# Minibinder design against a hydrogenase maturation protease

The target was a hydrogenase maturation protease from the Nitrospinae/Tectomicrobia group.

Target sequence: MKEKVVILGVGNLLLRDEGSGIHVLRELQAHYLFEDQVHLVDGGTGGLGLLPLIEGAEHLIVIDAVQTSHPPGTLFRFTPAEILHENTPRLSSHELDLAGVLQLAEILGRVPPSVILFGVQPEDISSYGLDLTPSVQAVVPVLVRLVLEELDRWGVHWRRREDGEPVIPEKGVR

Starting binder: MLSDEEILEKLNELYEKLGERLKKKDPELYYYLEDMFYEIESPEGKIRFLKILAKFVIPNKKKRESALKILDKYEKIVKENQ

Modelled complex:
């Protein structure tokens, strides 16, 4: 029986580094192929609407920008306990509320057995723009590798997508 | 002093009100959650659920704090009944 894996990218693509999680998700989609048990999910800007997206996951990986006091581009790995770390009602005023989602899942008896948050410290989350800052862009390949390493640990196969077009164009009409 | 049964009825009533707000904000989530709330057996679990839902669906700070205050009152009573 194959264990369901959900890889959830979260963020706001319109606010530069706020879109980091989506950018990592897009890199995974563009350059890798995964077994059917792996679901790459764009969570948008989050909220409690993320709860149905994680339904039935055995393994959940969330990728998001995380504001800390560390330098831009710093990477983090948080467990469920660390995501809920405040033990207090410390709900983010951001559109993403992963702590609230996990709390609700806990109340409902539906927490995924394995949850990992890969975070990156952003440099710019307030400027309008679709591109990442250089400091964050530089670590996107590292975040991709970290996700793939978790899949390896679970025995979940993946491979790098070939550069060649997988579908031959049918444009042979006169 | 309210019994646990009376508190459960009040919590179900509050869920119906907050559920209306949820249905407007995120109808897919509303239908996803609808039966799950009623399956929560403990008043404490329902209170925790409703606090999270209130923070999600009530944008007006004054109204949200009023709902949370009511839930805190019920939580205190539930603990005293144990």
């Amino acid at each position: 029986m194959k264990e369901k894996v959900v890889i959830l990218g979260v963020g706001n693509l319109l606010l530069r580094d706020e879109g980091s999680g989506i950018h990592v998700l897009r890199e995974l989609q563009a350059h890798y192929l995964f077994e059917d048990q792996v679901h790459l999910v764009d969570g948008g800007t989050g909220g409690l609407g993320l709860l149905p997206l994680i339904e039935g996951a055995e393994h959940l990986i969330v990728i998001d920008a995380v504001q800390t006091s560390h330098p831009p581009g710093t990477l983090f790995r948080f467990t469920p306990a660390e995501i809920l770390h405040e033990n207090t009602p410390r709900l983010s005023s951001h559109e993403l509320d992963l702590a609230g989602v996990l709390q609700l899942a806990e109340i409902l008896g539906r927490v995924p057995p394995s949850v990992i948050l890969f975070g990156v410290q952003p440099e710019d989350i307030s400027s309008y723009g679709l591109d990442l800052t250089p400091s964050v862009q530089a670590v996107v390949p590292v975040l991709v590798r970290l996700v793939l390493e978790e899949l390896d640990r679970w025995g979940v196969h993946w491979r790098r997508r070939e550069d060649g077009e997988p579908v031959i164009p049918e444009k042979g009409v006169r | 002093m309210l019994s646990d049964e009376e508190i459960l009825e009040k919590l179900n009533e509050l869920y119906e009100k907050l559920g209306e707000r949820l249905k407007k904000k995120d109808p897919e989530l509303y239908y996803y959650l609808e039966d799950m709330f009623y399956e929560i057996e403990s008043p404490e679990g329902k209170i925790r659920f409703l606090k999270i839902l209130a923070k999600f669906v009530i944008p007006n700070k004054k109204k949200r704090e009023s709902a949370l205050k009511i839930l805190d009152k019920y939580e205190k009573i539930v603990k005293e009944n144990q």

All structures and outcomes here were computed predictions, not laboratory measurements.

## The hydrophobic face of binder helix 4

The first design carried p.Phe49Leu, and computed binding went down sharply. Binder Phe49 had packed against target Leu104, Ile107 and Leu108. The smaller leucine no longer reached Leu108, and binder Ile40 also lost its contacts, suggesting that this hydrophobic patch needed the ring's bulk.

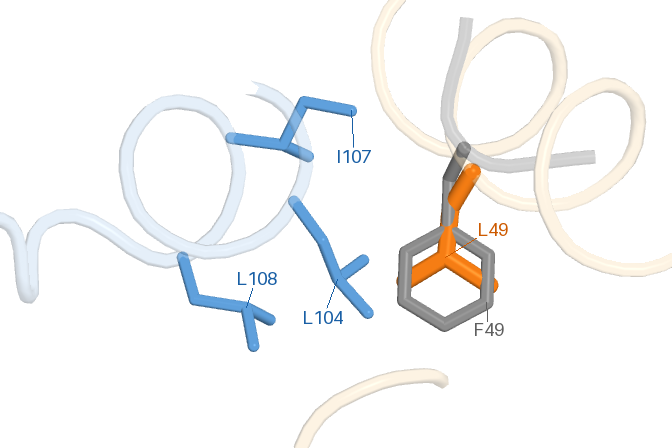
Binder p.Phe49Leu beside target Leu104, Ile107 and Leu108, with the old side chain gray, the new one orange and target residues blue. Each close-up shows one of several predicted models, with close polar atoms joined by dashes; the text follows the consensus of the predictions, so the two can differ.

Combining p.Ile40Gln, p.Ile52Leu and p.Phe56Leu had a strongly negative predicted effect. Loop residue Ile40 had touched target Ile107 and Leu108, Ile52 had met target Leu48, Gln103 and Leu104, and Phe56 had covered target Gly47 and Leu48. The mutant could not be placed reliably, so its contacts offered no explanation.

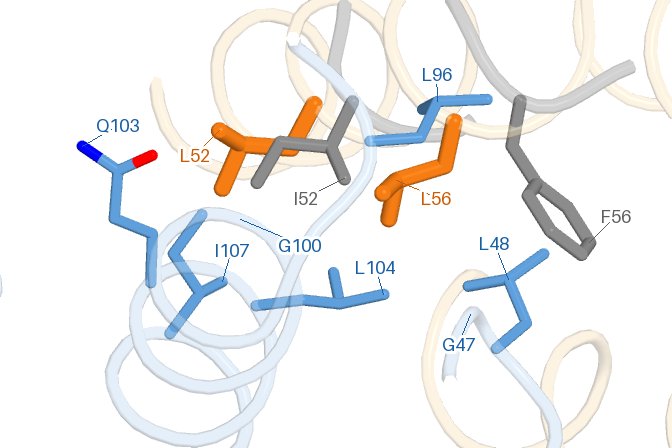
Binder p.Ile52Leu and p.Phe56Leu near target Gly47, Leu48, Gln103 and Leu104.

On its own, p.Phe56Tyr was predicted to strengthen binding, and this design became the running best. Tyrosine lay against target Gly47 and Leu48, just as phenylalanine had. It preserved the flat ring and added a hydroxyl, but the unchanged contacts did not account for the gain.

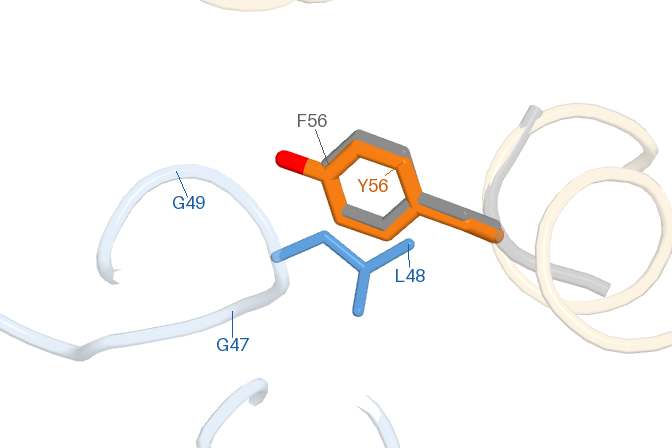
Binder p.Phe56Tyr beside target Gly47, Leu48 and Gly49.

## The charged rim and neighboring packing

Together, p.Tyr32Leu, p.Met36Leu and p.Ile40Leu were expected to hurt considerably. On helix 2, leucine kept Tyr32's packing against target Leu51 and Pro52 but could not make its hydrogen bond to Glu55. Position 36, on helix 3, lost target Arg110, and position 40 lost target Leu108, although binder Leu33 picked up target Leu104. Reduced reach toward the charged rim may have mattered, but no mutation could be singled out.

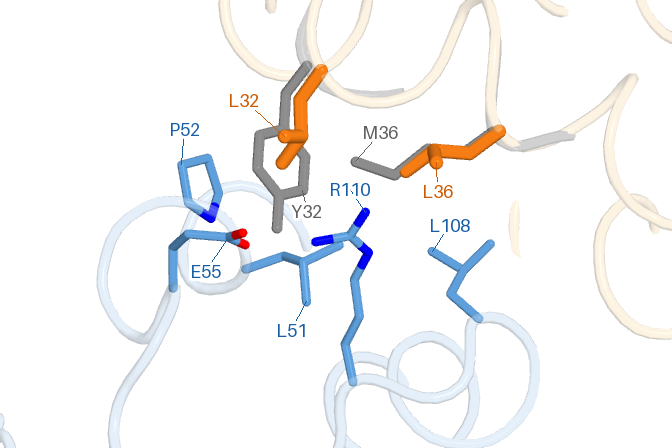
Binder p.Tyr32Leu and p.Met36Leu with target Leu51, Pro52, Glu55, Leu108 and Arg110.

With p.Arg48Phe, on helix 4, computed binding fell steeply. The arginine had formed a salt bridge with target Glu106 while lying against Ile107. Phenylalanine packed against target Gln103, Leu104 and Ile107, but the bridge was gone, and binder Phe49 lost target Ile107. Extra packing apparently could not replace the charge pair.

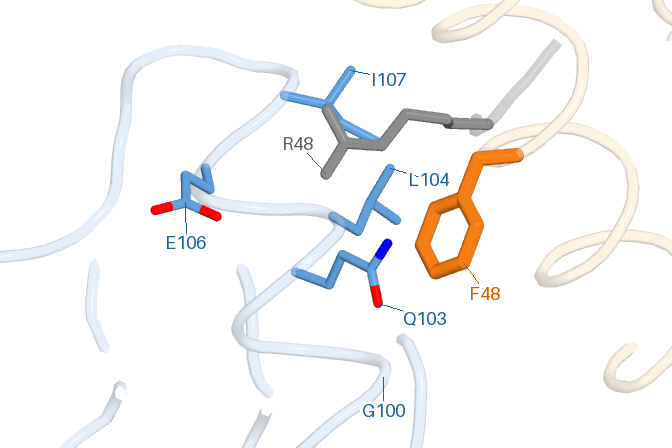
Binder p.Arg48Phe among target Gln103, Leu104, Glu106 and Ile107.

The design with p.Met36Leu, p.Ile52Leu and p.Tyr56Trp was predicted to weaken binding greatly. Binder Leu36 missed target Arg110, which paired with binder Glu39 instead. Binder Leu52 traded target Leu48 and Gln103 for Gly100, while the larger Trp56 extended to target Gly49. Binder Phe49 came away from target Ile107 and Leu108, so the mutations may jointly have disturbed the central fit.

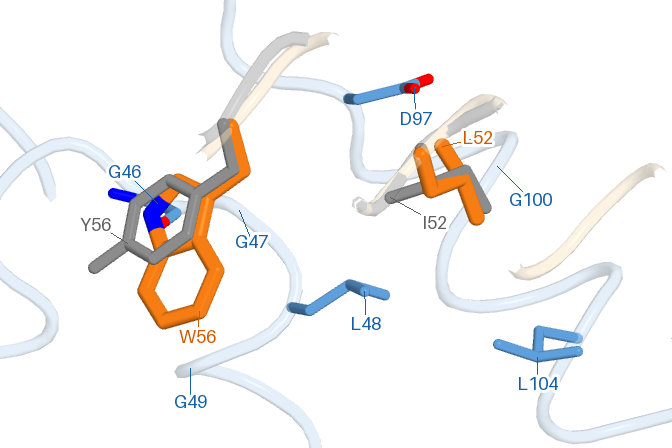
Binder p.Ile52Leu and p.Tyr56Trp near target Gly47, Leu48, Gly49, Gly100 and Leu104, with the old binder overlaid on the new pose.

For p.Ile52Asn, the predicted effect was strongly negative. Isoleucine had sat against target Leu48, Gln103 and Leu104, whereas the asparagine variant gave no trustworthy binding arrangement. Burying a polar amide between leucines would probably be costly, although no new contacts were available to support that reading.

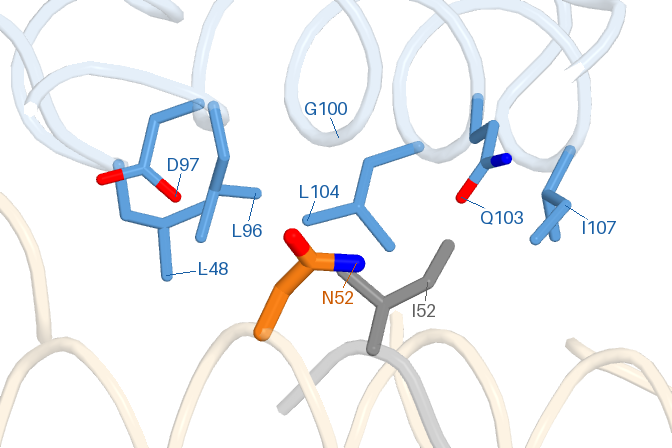
Binder p.Ile52Asn near target Leu48, Gln103 and Leu104.

## Binder helices 2 and 4 around the target's leucines

Introducing p.Leu33Tyr on helix 2 lowered computed binding. Leucine had only grazed target Leu51 and Leu108. Tyrosine packed against both, reached target Leu48 and Leu104, and hydrogen-bonded to the backbone of target Leu48. However, binder Arg48 lost its salt bridge, Phe49 lost target Ile107, and Ile52 lost target Gln103. The ring seemed to make room for itself at the expense of helix 4.

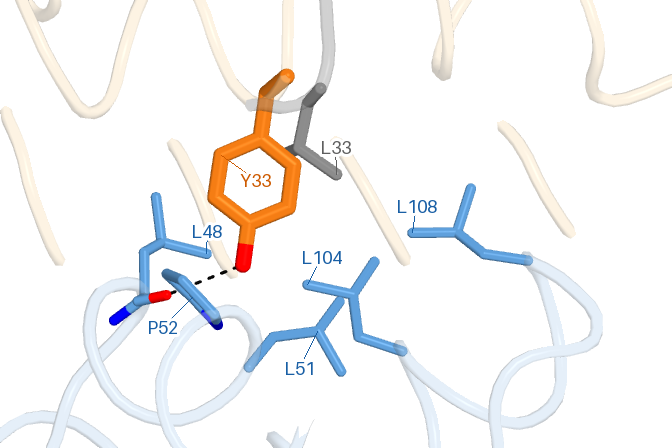
Binder p.Leu33Tyr among target Leu48, Leu51, Pro52, Leu104 and Leu108.

The mutation p.Arg48Leu was expected to hurt. The new leucine met target Gln103 and Leu104 in place of Glu106 and Ile107, and the binder shifted. Binder Glu39 gained a salt bridge to target Arg110, but Phe49 lost target Ile107 and Leu108. As with phenylalanine, the result suggested that arginine helped hold this helix in position.

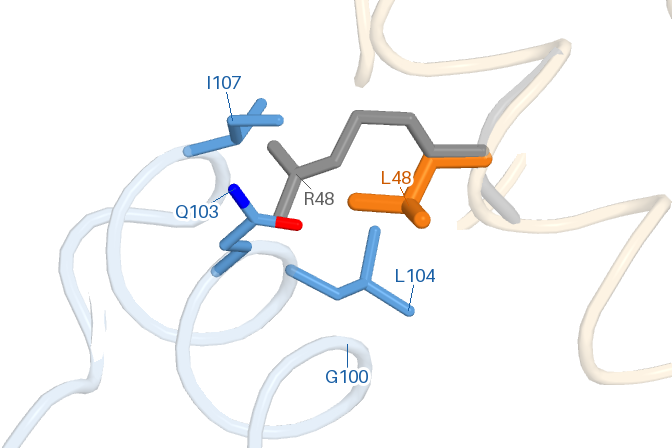
Binder p.Arg48Leu near target Gln103, Leu104 and Ile107, with the old binder overlaid on the new pose.

Computed binding dropped far below the running best with p.Leu29Glu, on helix 2. Leucine had rested against target Leu48, Leu51 and Pro52; glutamate kept Leu48 and touched Gly49 but left the others. Binder Ile52 also lost target Leu48, and Tyr56 lost target Gly47. A carboxylate was probably a poor match for this nonpolar surface.

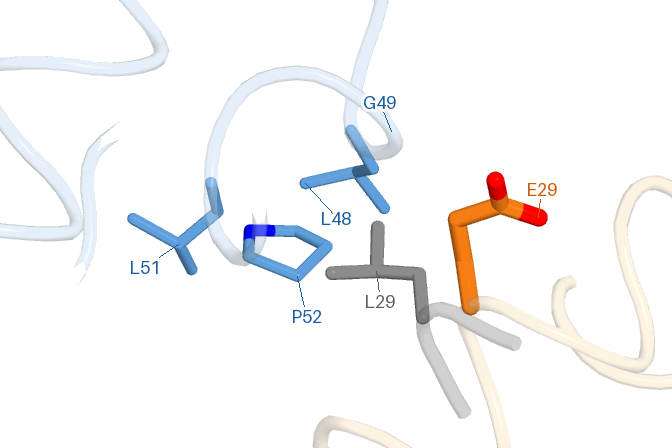
Binder p.Leu29Glu beside target Leu48, Gly49, Leu51 and Pro52.

## The edge near target Ile107 and the binder scaffold

The combination of p.Gly45Lys, p.Ser66Lys and p.Ala67Val had a positive predicted effect, and all three joined Tyr56 in the running best. On helix 4, Gly45 had hardly reached target Ile107, whereas lysine packed against it; binder Ile40 meanwhile loosened from target Leu108. Positions 66 and 67, on helix 5, made no lasting target contact before or after. Lysine's long hydrocarbon stem may have helped, but effects on the binder's own fold could not be excluded.

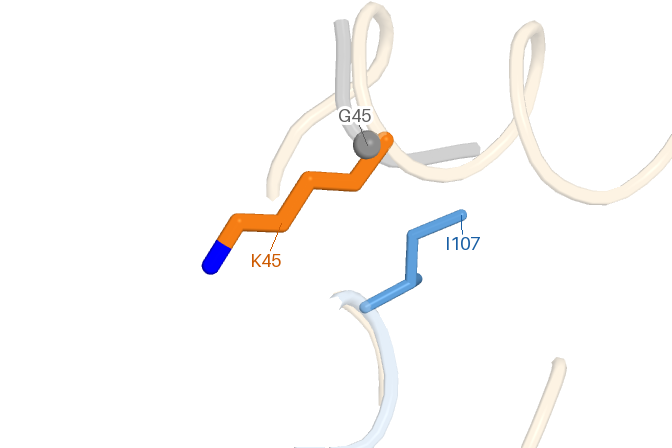
Binder p.Gly45Lys beside target Ile107.

Adding p.Leu8Ile, p.Leu11Ala and p.Ile40Leu left computed binding essentially unchanged, and none was kept. Positions 8 and 11, on helix 1, had no consistent target contact in either design. Ile40 by now only brushed target Ile107 and Leu108, and leucine packed against Ile107 without evident benefit. This loop position appeared to tolerate some variation.

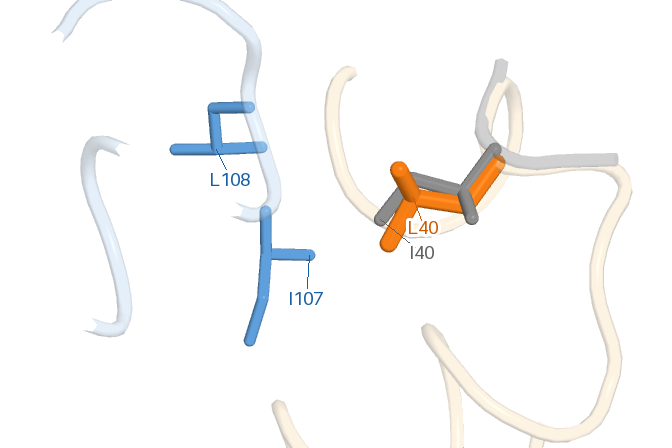
Binder p.Ile40Leu near target Ile107 and Leu108.

## Along binder helix 4 and across to target Gly49

The set p.Arg48Lys, p.Ile52Tyr and p.Tyr56Arg was expected to hurt substantially. Binder Lys48 kept the positive charge and the contact with target Ile107, but not the bridge to Glu106. Binder Tyr52 exchanged target Gln103 for Gly100, and Arg56 left target Gly47 while pairing with Asp97. Binder Phe49 again lost target Ile107. The new salt bridges, including binder Glu39 to target Arg110, apparently did not compensate.

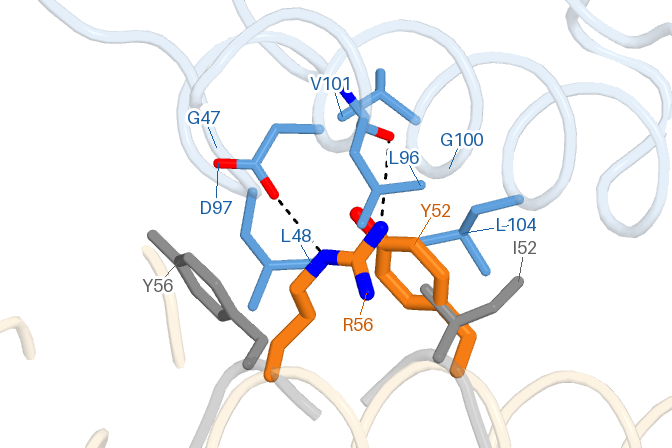
Binder p.Ile52Tyr and p.Tyr56Arg near target Gly47, Leu48, Asp97, Gly100 and Leu104.

A large fall in computed binding followed p.Asp26Asn, p.Lys45Ile and p.Phe49Val. Loop position 26 only skimmed target Gly49 with either residue. Binder Ile45 made less contact with target Ile107 than lysine had, Val49 fell short of target Leu108, and Arg48 lost its salt bridge. This echoed the earlier shrinking of Phe49, though the other mutations could also have contributed.

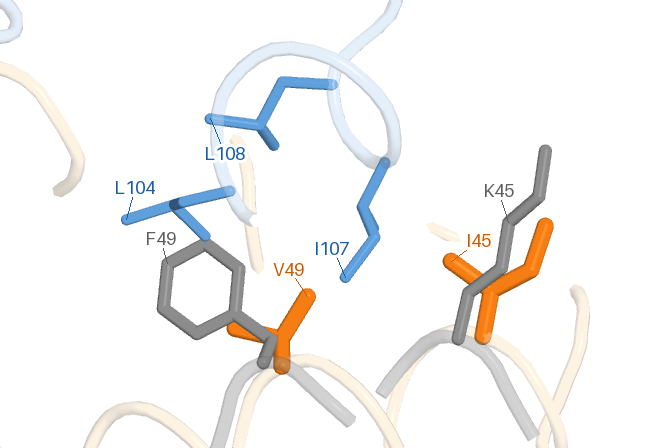
Binder p.Phe49Val and p.Lys45Ile with target Leu104, Ile107 and Leu108.

The design carrying p.Leu29Ile, p.Lys45Gln and p.Tyr56Lys was predicted to weaken binding markedly. Binder Ile29 swapped target Leu51 for Gly49, while Gln45 stayed against target Ile107. Binder Lys56 gave up target Gly47, forming a salt bridge with Asp97 and a hydrogen bond to the Leu96 backbone. Binder Phe49 lost target Ile107, and Ile52 lost target Leu48. The polar gains may have come at the cost of hydrophobic fit.

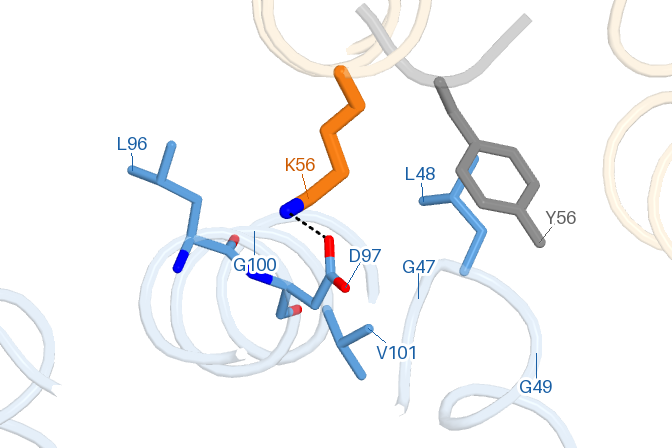
Binder p.Tyr56Lys near target Gly47, Leu48, Leu96 and Asp97.

## The whole interface

The best design overall carried p.Gly45Lys, p.Phe56Tyr, p.Ser66Lys and p.Ala67Val. Its interface was modelled with confidence, and its predicted binding was far stronger than that of the starting binder.

Final binder: MLSDEEILEKLNELYEKLGERLKKKDPELYYYLEDMFYEIESPEKKIRFLKILAKYVIPNKKKREKVLKILDKYEKIVKENQ

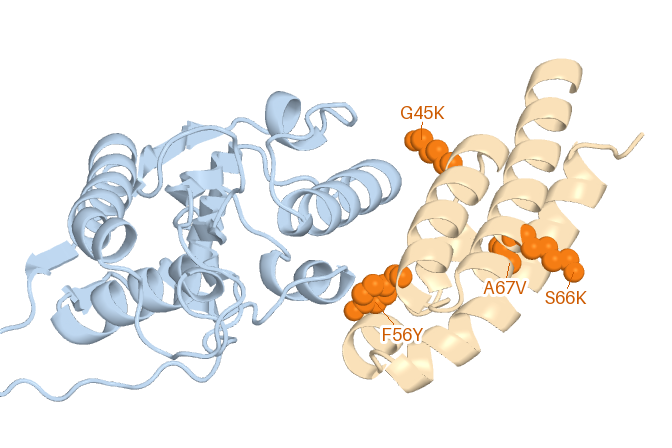
The final complex, with the target pale blue, the binder pale orange and side chains that differ from the start shown as orange spheres.

The predictions favored a closely fitted hydrophobic center. Binder position 49 did best with a large ring, phenylalanine, spanning target Leu104, Ile107 and Leu108. Isoleucine suited position 52, between target Leu48 and Leu104, and leucine suited position 29, against target Leu48, Leu51 and Pro52. At position 56, over target Gly47 and Leu48, tyrosine was preferred to phenylalanine.

At the rim, they favored arginine at binder position 48, paired with target Glu106. Binder Tyr32, hydrogen-bonded to target Glu55, Met36, reaching target Leu108 and Arg110, and Lys45, against target Ile107, completed the interface, although each was varied only alongside other mutations.

The predictions argued against shrinking Phe49, making position 29 or 52 polar, putting a bulky ring at position 33, or exchanging Arg48 for a hydrophobic residue. New salt bridges to target Asp97 or Arg110 appeared only in designs predicted to bind more weakly, so the favored approach was to preserve the central packing and the Glu106 pair before adding contacts elsewhere.